Designing a small helical binder for PemK

The target was the growth inhibitor PemK from Actinomycetes. Its site combined a helix near the C-terminus with a neighbouring strand and loops.

Target sequence: MAAMASPPGDFLGPLDPAYAPDPDGDPDPGEVVWAEVPYEDDPRQGKDRPVLVVGDDGPWLLGMYLTSKDHDRDHEQERRAGRLWVDVGPGGWDSKGRPSEVRVNRVVRVDPATVRREGAVLARDRWDEVMAAWAPVSRGRAGRG

Starting binder, 76 residues: QLDEEDEELLREFKEEFEKVLARFEDSPRAEEYRALFREYFEDLRSLLAKGFSRSLAKQLFDFKKNEAEERMRAAQ

A model of the two together, with the target as the first chain:
């Protein structure tokens, strides 16, 4: 397979996905997949992370990445300014059962051909909380114009 | 609907928003800031009224307050 072009930067447009995690076809909103997430301050580098699918933008999946509260947070606590995290508990994306959180105010684009799927799904009640946190944050971004 | 603990939390949020607004009361944009924080407060109230957790409301409150405060300070 030919090398794929890197996705464009972060997505800043509106989201209105319907929760529909379905193992058939492309990843759907509500599924958690593994993908390379670029660092905000150095997008030539990144980290492999669980990513909640929240929609698509043309050829790209749109996602919000997850991190465990016990492992990755210790190194990033000093860099939490300007980041909105929503607790989502444990799930199939973490075999050690560690509680996770979703970064809500950064929507990344990922190439669907490069994601790895293990069938993990964010529960509906957690999905509802993530979307409820995103909605007021998205209005703030829209009002900056 | 909102229970007594939800109402207490909302009073705390409003008190903190008013402290921030007081620091910018002489700004020519003070009315814009008051409208912004009124919108934030209604969003937080709506979350709790819909049955979302107080933990979520606190996370959103901290984020919105700090983000707005930083922008308001930078615009001085």
């Amino acid at each position: 397979m030919a090398a794929m072009a890197s996705p464009p930067g972060d997505f800043l447009g509106p989201l209105d996905p319907a929760y529909a995690p379905d193992p058939d076809g492309d990843p759907d909103p509500g599924e958690v997949v593994w993908a390379e997430v670029p660092y905000e301050d150095d997008p030539r580098q990144g980290k492999d992370r669980p990513v909640l699918v929240v929609g698509d933008d043309g050829p790209w999946l749109l996602g919000m990445y997850l991190t465990s509260k016990d492992h990755d947070r210790d190194h990033e606590q000093e860099r939490r300014a300007g980041r909105l995290w929503v607790d989502v508990g444990p799930g199939g994306w973490d075999s050690k059962g560690r509680p996770s959180e979703v970064r809500v105010n950064r929507v990344v684009r990922v190439d669907p051909a490069t994601v790895r799927r293990e069938g993990a799904v964010l529960a509906r009640d957690r999905w509802d909380e993530v979307m409820a946190a995103w909605a007021p944050v998205s209005r703030g971004r829209a009002g900056r114009g | 609907q909102l229970d007594e603990e939800d109402e207490e939390l909302l009073r705390e949020f409003k008190e903190e928003f008013e402290k921030v607004l007081a620091r910018f009361e002489d700004s020519p944009r003070a009315e814009e800031y008051r409208a912004l924080f009124r919108e934030y407060f209604e969003d937080l109230r709506s979350l709790l009224a819909k049955g979302f957790s107080r933990s979520l409301a606190k996370q959103l409150f901290d984020f919105k307050k700090n983000e707005a405060e930083e922008r308001m300070r930078a615009a001085q």

Every structure and binding outcome here came from a predictive model, and none was measured in an assay.

The target's helix offered acidic D128 and E129, nonpolar A132, A133, P136 and V137, and then R139, G140 and R141. Beside it lay the stretch from G82 to V86. The starting binder met this surface with its second and third helices and the loop between them. Each variant was made from the running best and compared with it.

Given F52Y and L56Q together, the model expected diminished binding. The binder's loop residue F52 had rested against target D128, E129 and A132, and L56, in the third helix, against V86 and E129. The variant could not be placed reliably on the target. Both changes added polarity, but their effects could not be separated here.

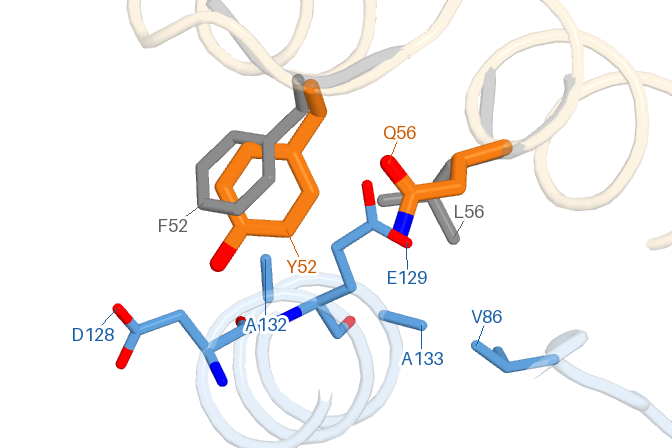
F52Y and L56Q laid onto the earlier pose near V86, D128, E129 and A132, with old side chains gray, new ones orange and target residues blue. Here and below, any dashes link polar atoms that lie close in one sampled model; the text follows the consensus of the predictions, so the two can differ.

Carrying L56G, the binder was greatly impaired in predicted binding, and its position on the target was uncertain. Glycine removed the side chain that had covered target V86 and E129, and it also tends to destabilize helices. Either loss could have mattered.

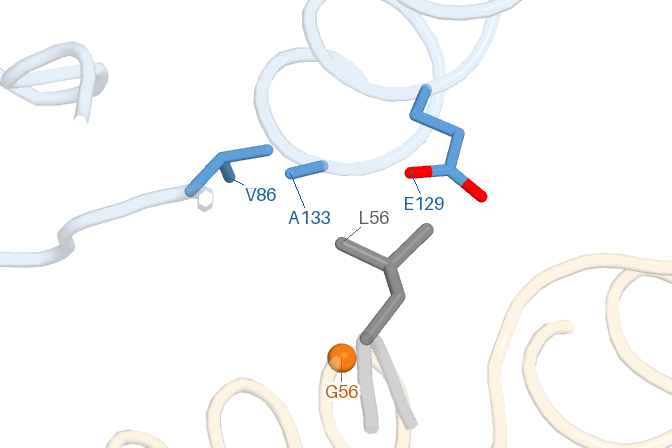
L56G laid onto the earlier pose near target V86, E129 and A133.

The prediction for E4A with K64L suggested better binding. Position 4, in the first helix, had no lasting target contact before or after. In the third helix, K64 had hydrogen-bonded to the backbone of target P136, whereas leucine only grazed that residue. The binder's E39 also lost its salt bridge to R139. Leucine plausibly suited this nonpolar patch, but neither change was tested alone. Both were carried forward.

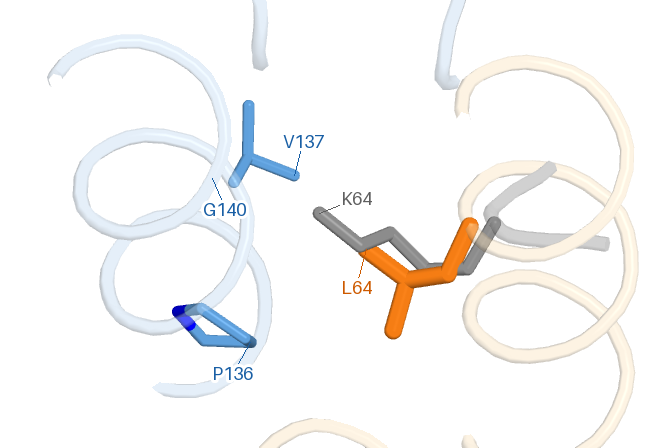
K64L near target P136, V137 and G140.

With F63M, the model's guess was that binding weakened. The binder's F63, in the third helix, had spread across target G82, R83, L84, N105 and V137. Methionine no longer reached G82 or R83, so its flexible chain may have been a poor substitute for the flat ring.

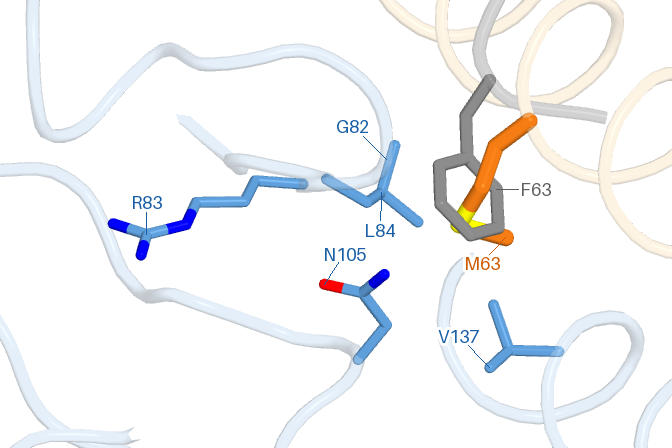
F63M near target G82, R83, L84, N105 and V137.

The binder with E32Q was a comparable predicted hit to the running best. Neither side chain at this second-helix position held a persistent target contact, which fitted the indifference to charge. A salt bridge appeared between binder E67 and target R144, without evident benefit.

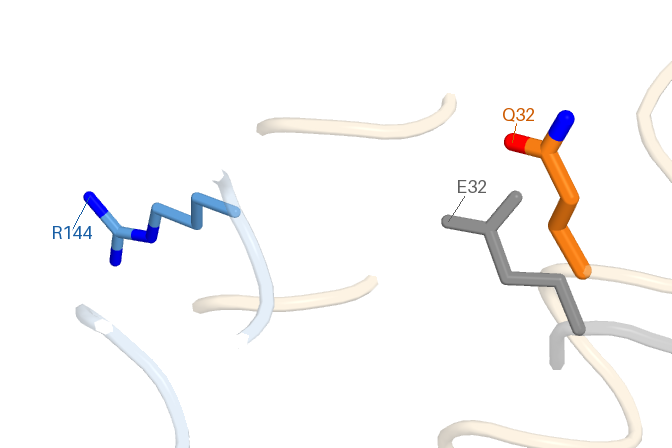
E32Q near target R144.

Given F52Y alone, the model expected improved binding, and the change was kept. Tyrosine lay against the same target residues as phenylalanine, D128, E129 and A132. Elsewhere, binder Y40 met P136 and Q59 met L84, while L56 left V86. The hydroxyl may have suited the acidic surroundings, although no hydrogen bond from it was seen. In hindsight, L56Q was the likelier liability in the first variant.

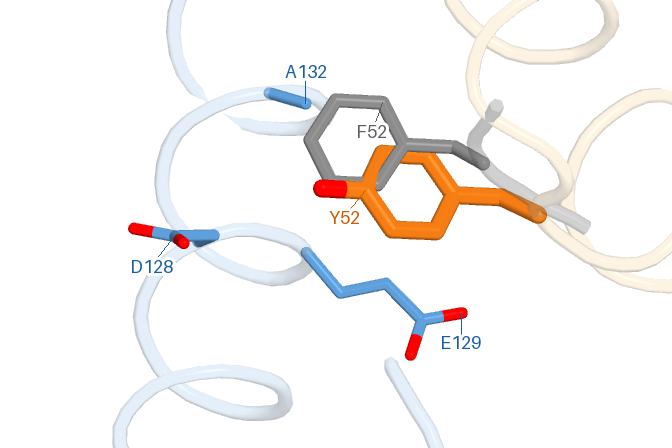
F52Y near target D128, E129 and A132.

Carrying Y52I, the binder was impaired in predicted binding. Isoleucine lost target D128 and E129 and only brushed A132. Binder L47 gained contact with A132, but Y40 left P136, and Q59 lost both L84 and a hydrogen bond to the W85 backbone. The shorter, branched side chain apparently lacked the ring's reach.

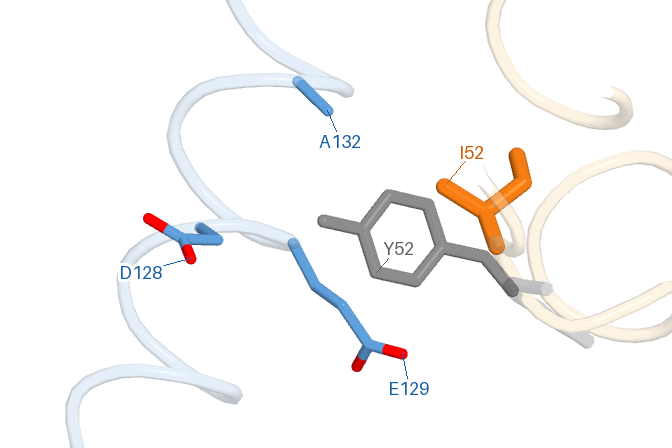
Y52I near target D128, E129 and A132.

The prediction for N66F suggested essentially unchanged binding. Asparagine, in the third helix, had made no lasting contact, while phenylalanine reached target A81 and G82. Binder L56 regained V86, but contacts with R139, P136 and L84 were lost elsewhere, perhaps cancelling the gains.

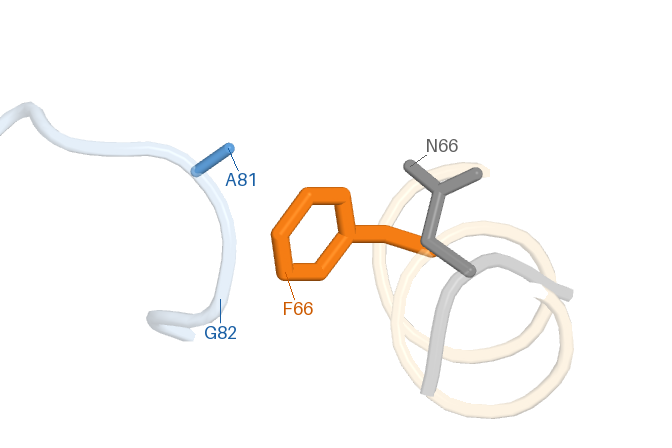
N66F near target A81 and G82.

With F63K, the model's guess was that binding weakened sharply, and it found no dependable placement for the binder. A positive charge had replaced a ring lying against target L84 and V137 and beside R83. Burying that charge near an arginine would probably be costly.

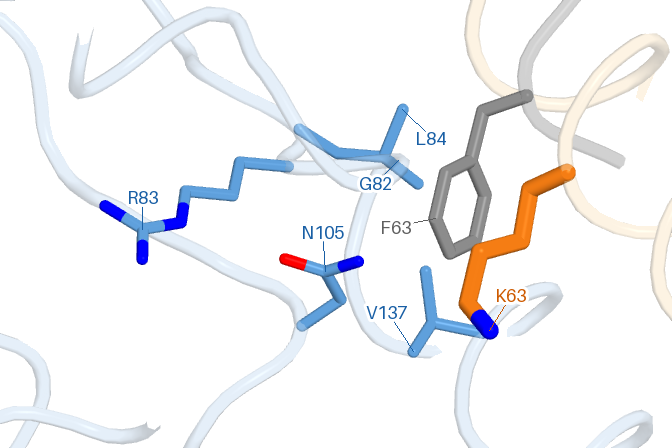
F63K near target G82, R83, L84, N105 and V137.

The binder with A68D was predicted to be about as strong a hit as the running best. Neither residue at this third-helix position engaged the target steadily. Binder R29 gained a hydrogen bond to the G143 backbone and L36 met R139, while R71 lost its bond to the G140 backbone, an apparently even trade.

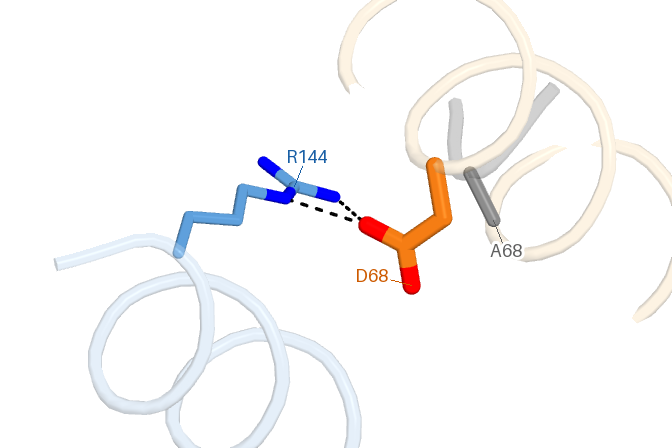
A68D near target R144.

Given F63V, the model expected greatly improved binding, and valine was carried forward. Of the ring's target partners, valine retained only G82. Elsewhere, binder L56 regained V86, E67 formed a salt bridge with R141, and R71 settled against G140, while E39 left R139, Y52 left A132 and Q59 left L84. A compact nonpolar residue may have let the third helix seat better along its length, which the longer methionine and lysine would not have allowed. A side chain can touch much of the target and still be in the way.

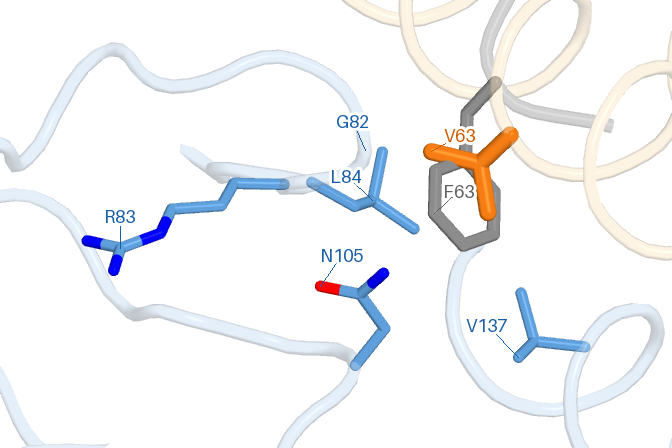
F63V near target G82, R83, L84, N105 and V137.

Carrying Y52F, the binder was impaired in predicted binding. Phenylalanine kept tyrosine's contact with target E129 and added A132, so the contacts did not explain the decline. The result nevertheless agreed with the earlier preference for a hydroxyl here.

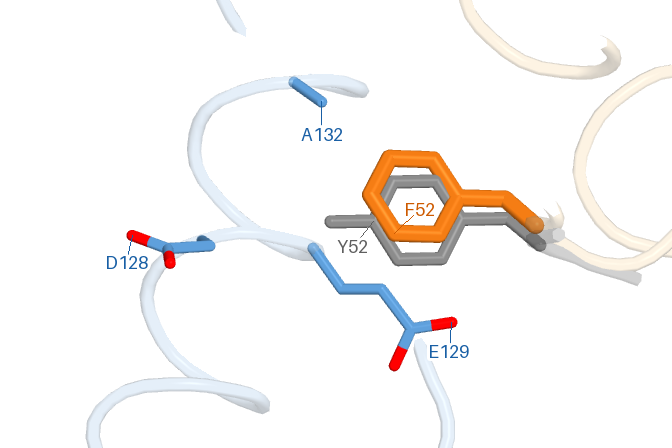
Y52F near target D128, E129 and A132.

The prediction for F37L suggested poorer binding. Neither residue at this second-helix position touched the target steadily. Binder Y52 gained A132 and L56 gained A133, while L60 lost A133 and R71 no longer rested against G140. The larger ring may have supported the binder's own fold, holding the interface residues in place.

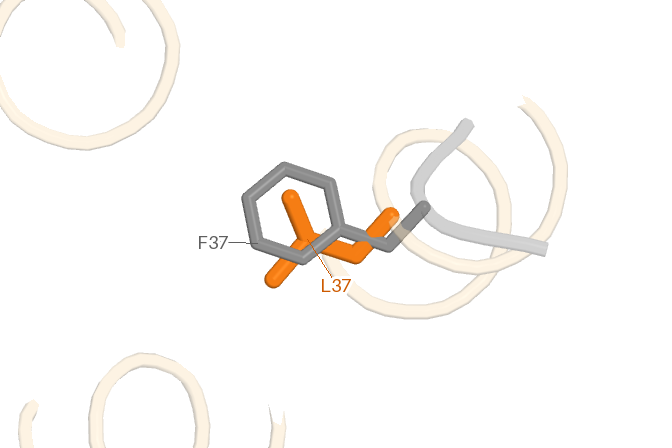
F37L, with no target residue close enough to be drawn.

With D3S and V63F, the model's guess was that binding weakened greatly. Position 3, in the binder's opening loop, stayed clear of lasting contact. The restored ring recovered target R83, L84, N105 and V137, and binder E39 met R139 again. However, L60 left A133, E67 lost its salt bridge to R141, and R71 no longer lay against G140. This largely reversed F63V, making the ring the likely cause, although D3S was not tested alone.

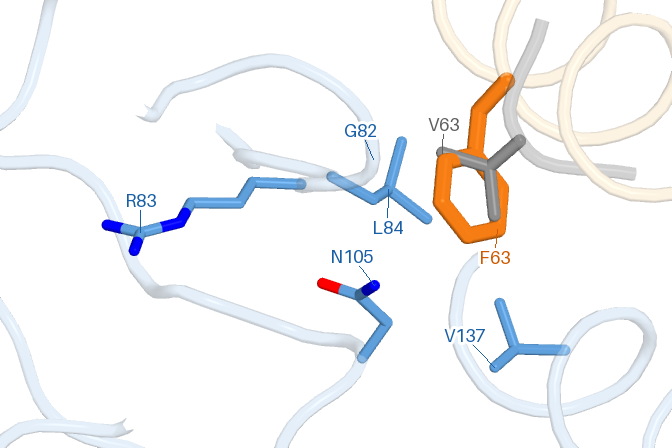
V63F near target G82, R83, L84, N105 and V137.

The binder with N66F, now alongside V63, was again a comparable predicted hit. Where asparagine had no steady partner, the ring touched only target G82. Extra nonpolar surface at this edge seemed to add little.

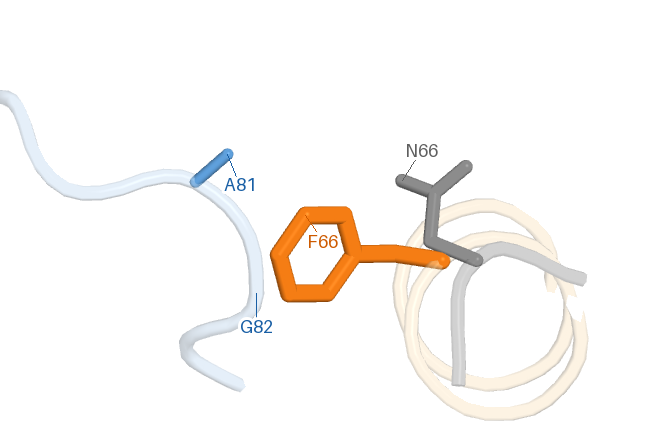
N66F near target A81 and G82.

Given L60V and E67Q, both in the third helix, the model expected diminished binding. Valine kept leucine's target partners, L84, A133 and P136. Glutamine exchanged the R141 salt bridge for a hydrogen bond to the V137 backbone. Binder L56 shifted from V86 to A133, and L47 and Y52 met A132. Either the lost charge or a looser fit at position 60 could have been responsible.

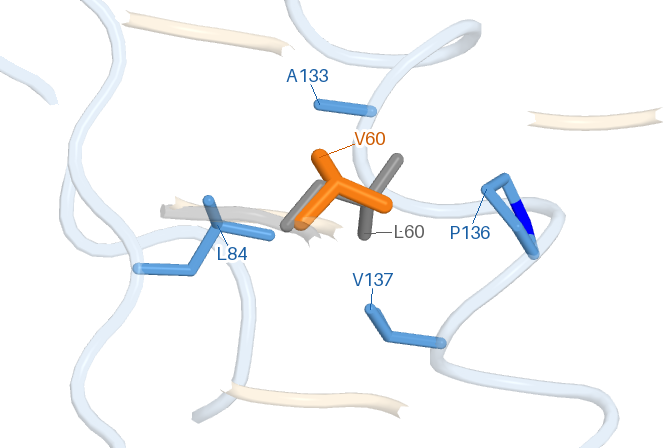
L60V near target L84, A133, P136 and V137.

Carrying R71D, the binder was about unchanged in predicted binding. Arginine, late in the third helix, had rested on target G140 and hydrogen-bonded to its backbone. Aspartate instead lay against R144 and formed a salt bridge with it. Each charge found a partner, which probably explained the tolerance.

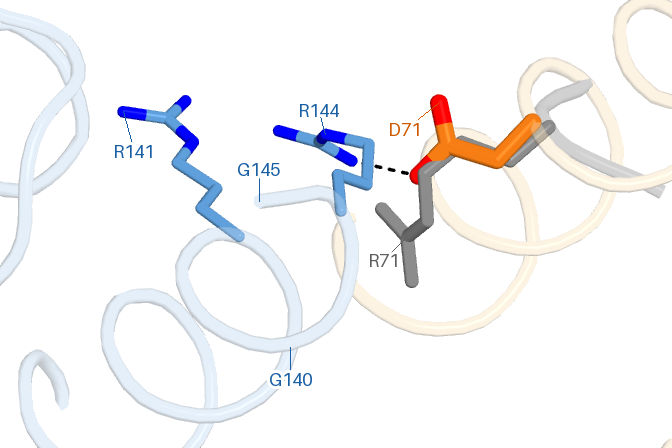
R71D near target G140, R141 and R144.

The prediction for D62E suggested much the same binding. The change lengthened a third-helix side chain while preserving its charge, and neither form had a steady target contact.

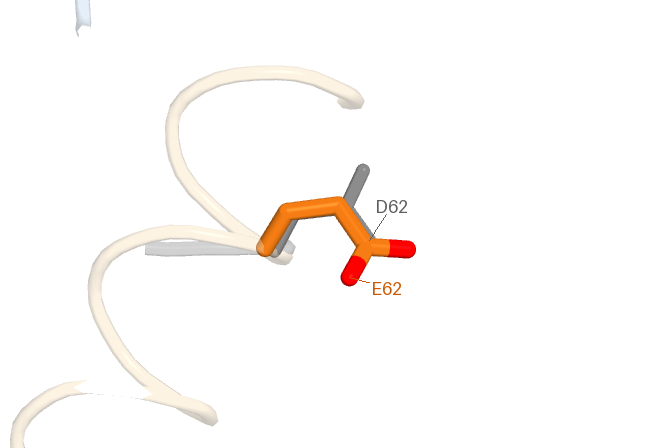
D62E, with no target residue close enough to be drawn.

With E39Q, the model's guess was that binding stayed about level. The second-helix glutamate had only skimmed target R139, and glutamine lay against it more fully. With no salt bridge left to lose, the charge was apparently dispensable.

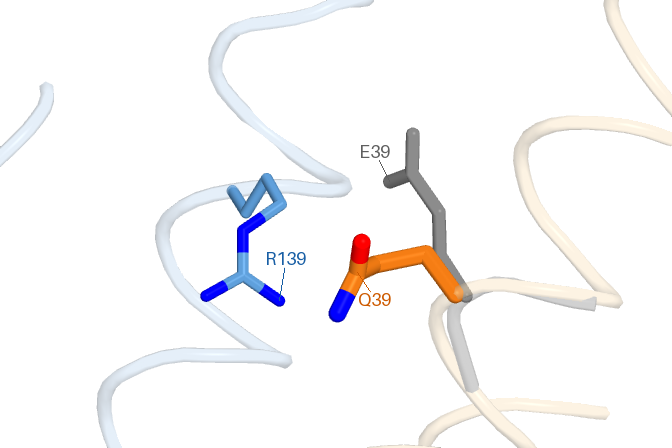
E39Q near target R139.

The best design overall was therefore the one reached with F63V, carrying E4A, F52Y, F63V and K64L. It had a confidently modelled interface and was predicted to bind far better than the start.

Final binder: QLDAEDEELLREFKEEFEKVLARFEDSPRAEEYRALFREYFEDLRSLLAKGYSRSLAKQLFDVLKNEAEERMRAAQ

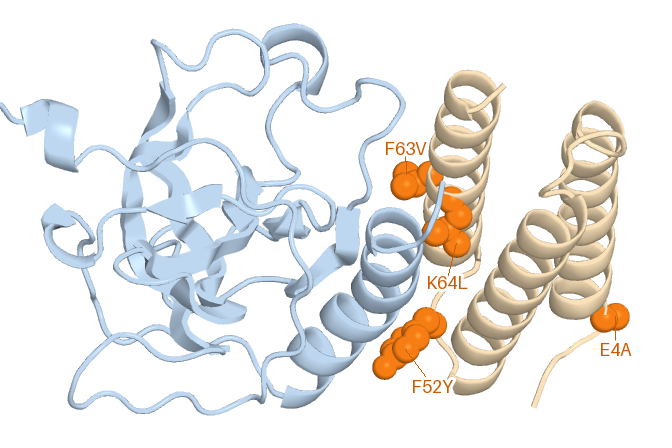
The final complex, with the target pale blue, the binder pale orange and side chains that differ from the start as orange spheres.

Against this target, the predictions favored a nonpolar face on the binder's third helix: L56 over target V86 and E129, L60 over L84, A133 and P136, compact V63 beside G82, and L64 over P136 and V137. The evidence for L60 and L64 came only from paired changes. The preceding loop did best with tyrosine at 52, against E129, and F37 seemed to matter indirectly.

Polar contacts bordered this face. Binder D43 paired with target R139, E67 with R141 and E32 with R144, while Q59 and R71 hydrogen-bonded to the backbones of W85 and G140. Acids suited this arginine-rich rim, though the particular changes tried singly at 32, 39, 62, 66, 68 and 71 made little predicted difference. The predictions argued against glycine and probably glutamine at 56, isoleucine or phenylalanine at 52, leucine at 37, and a bulky, long or positively charged side chain at 63.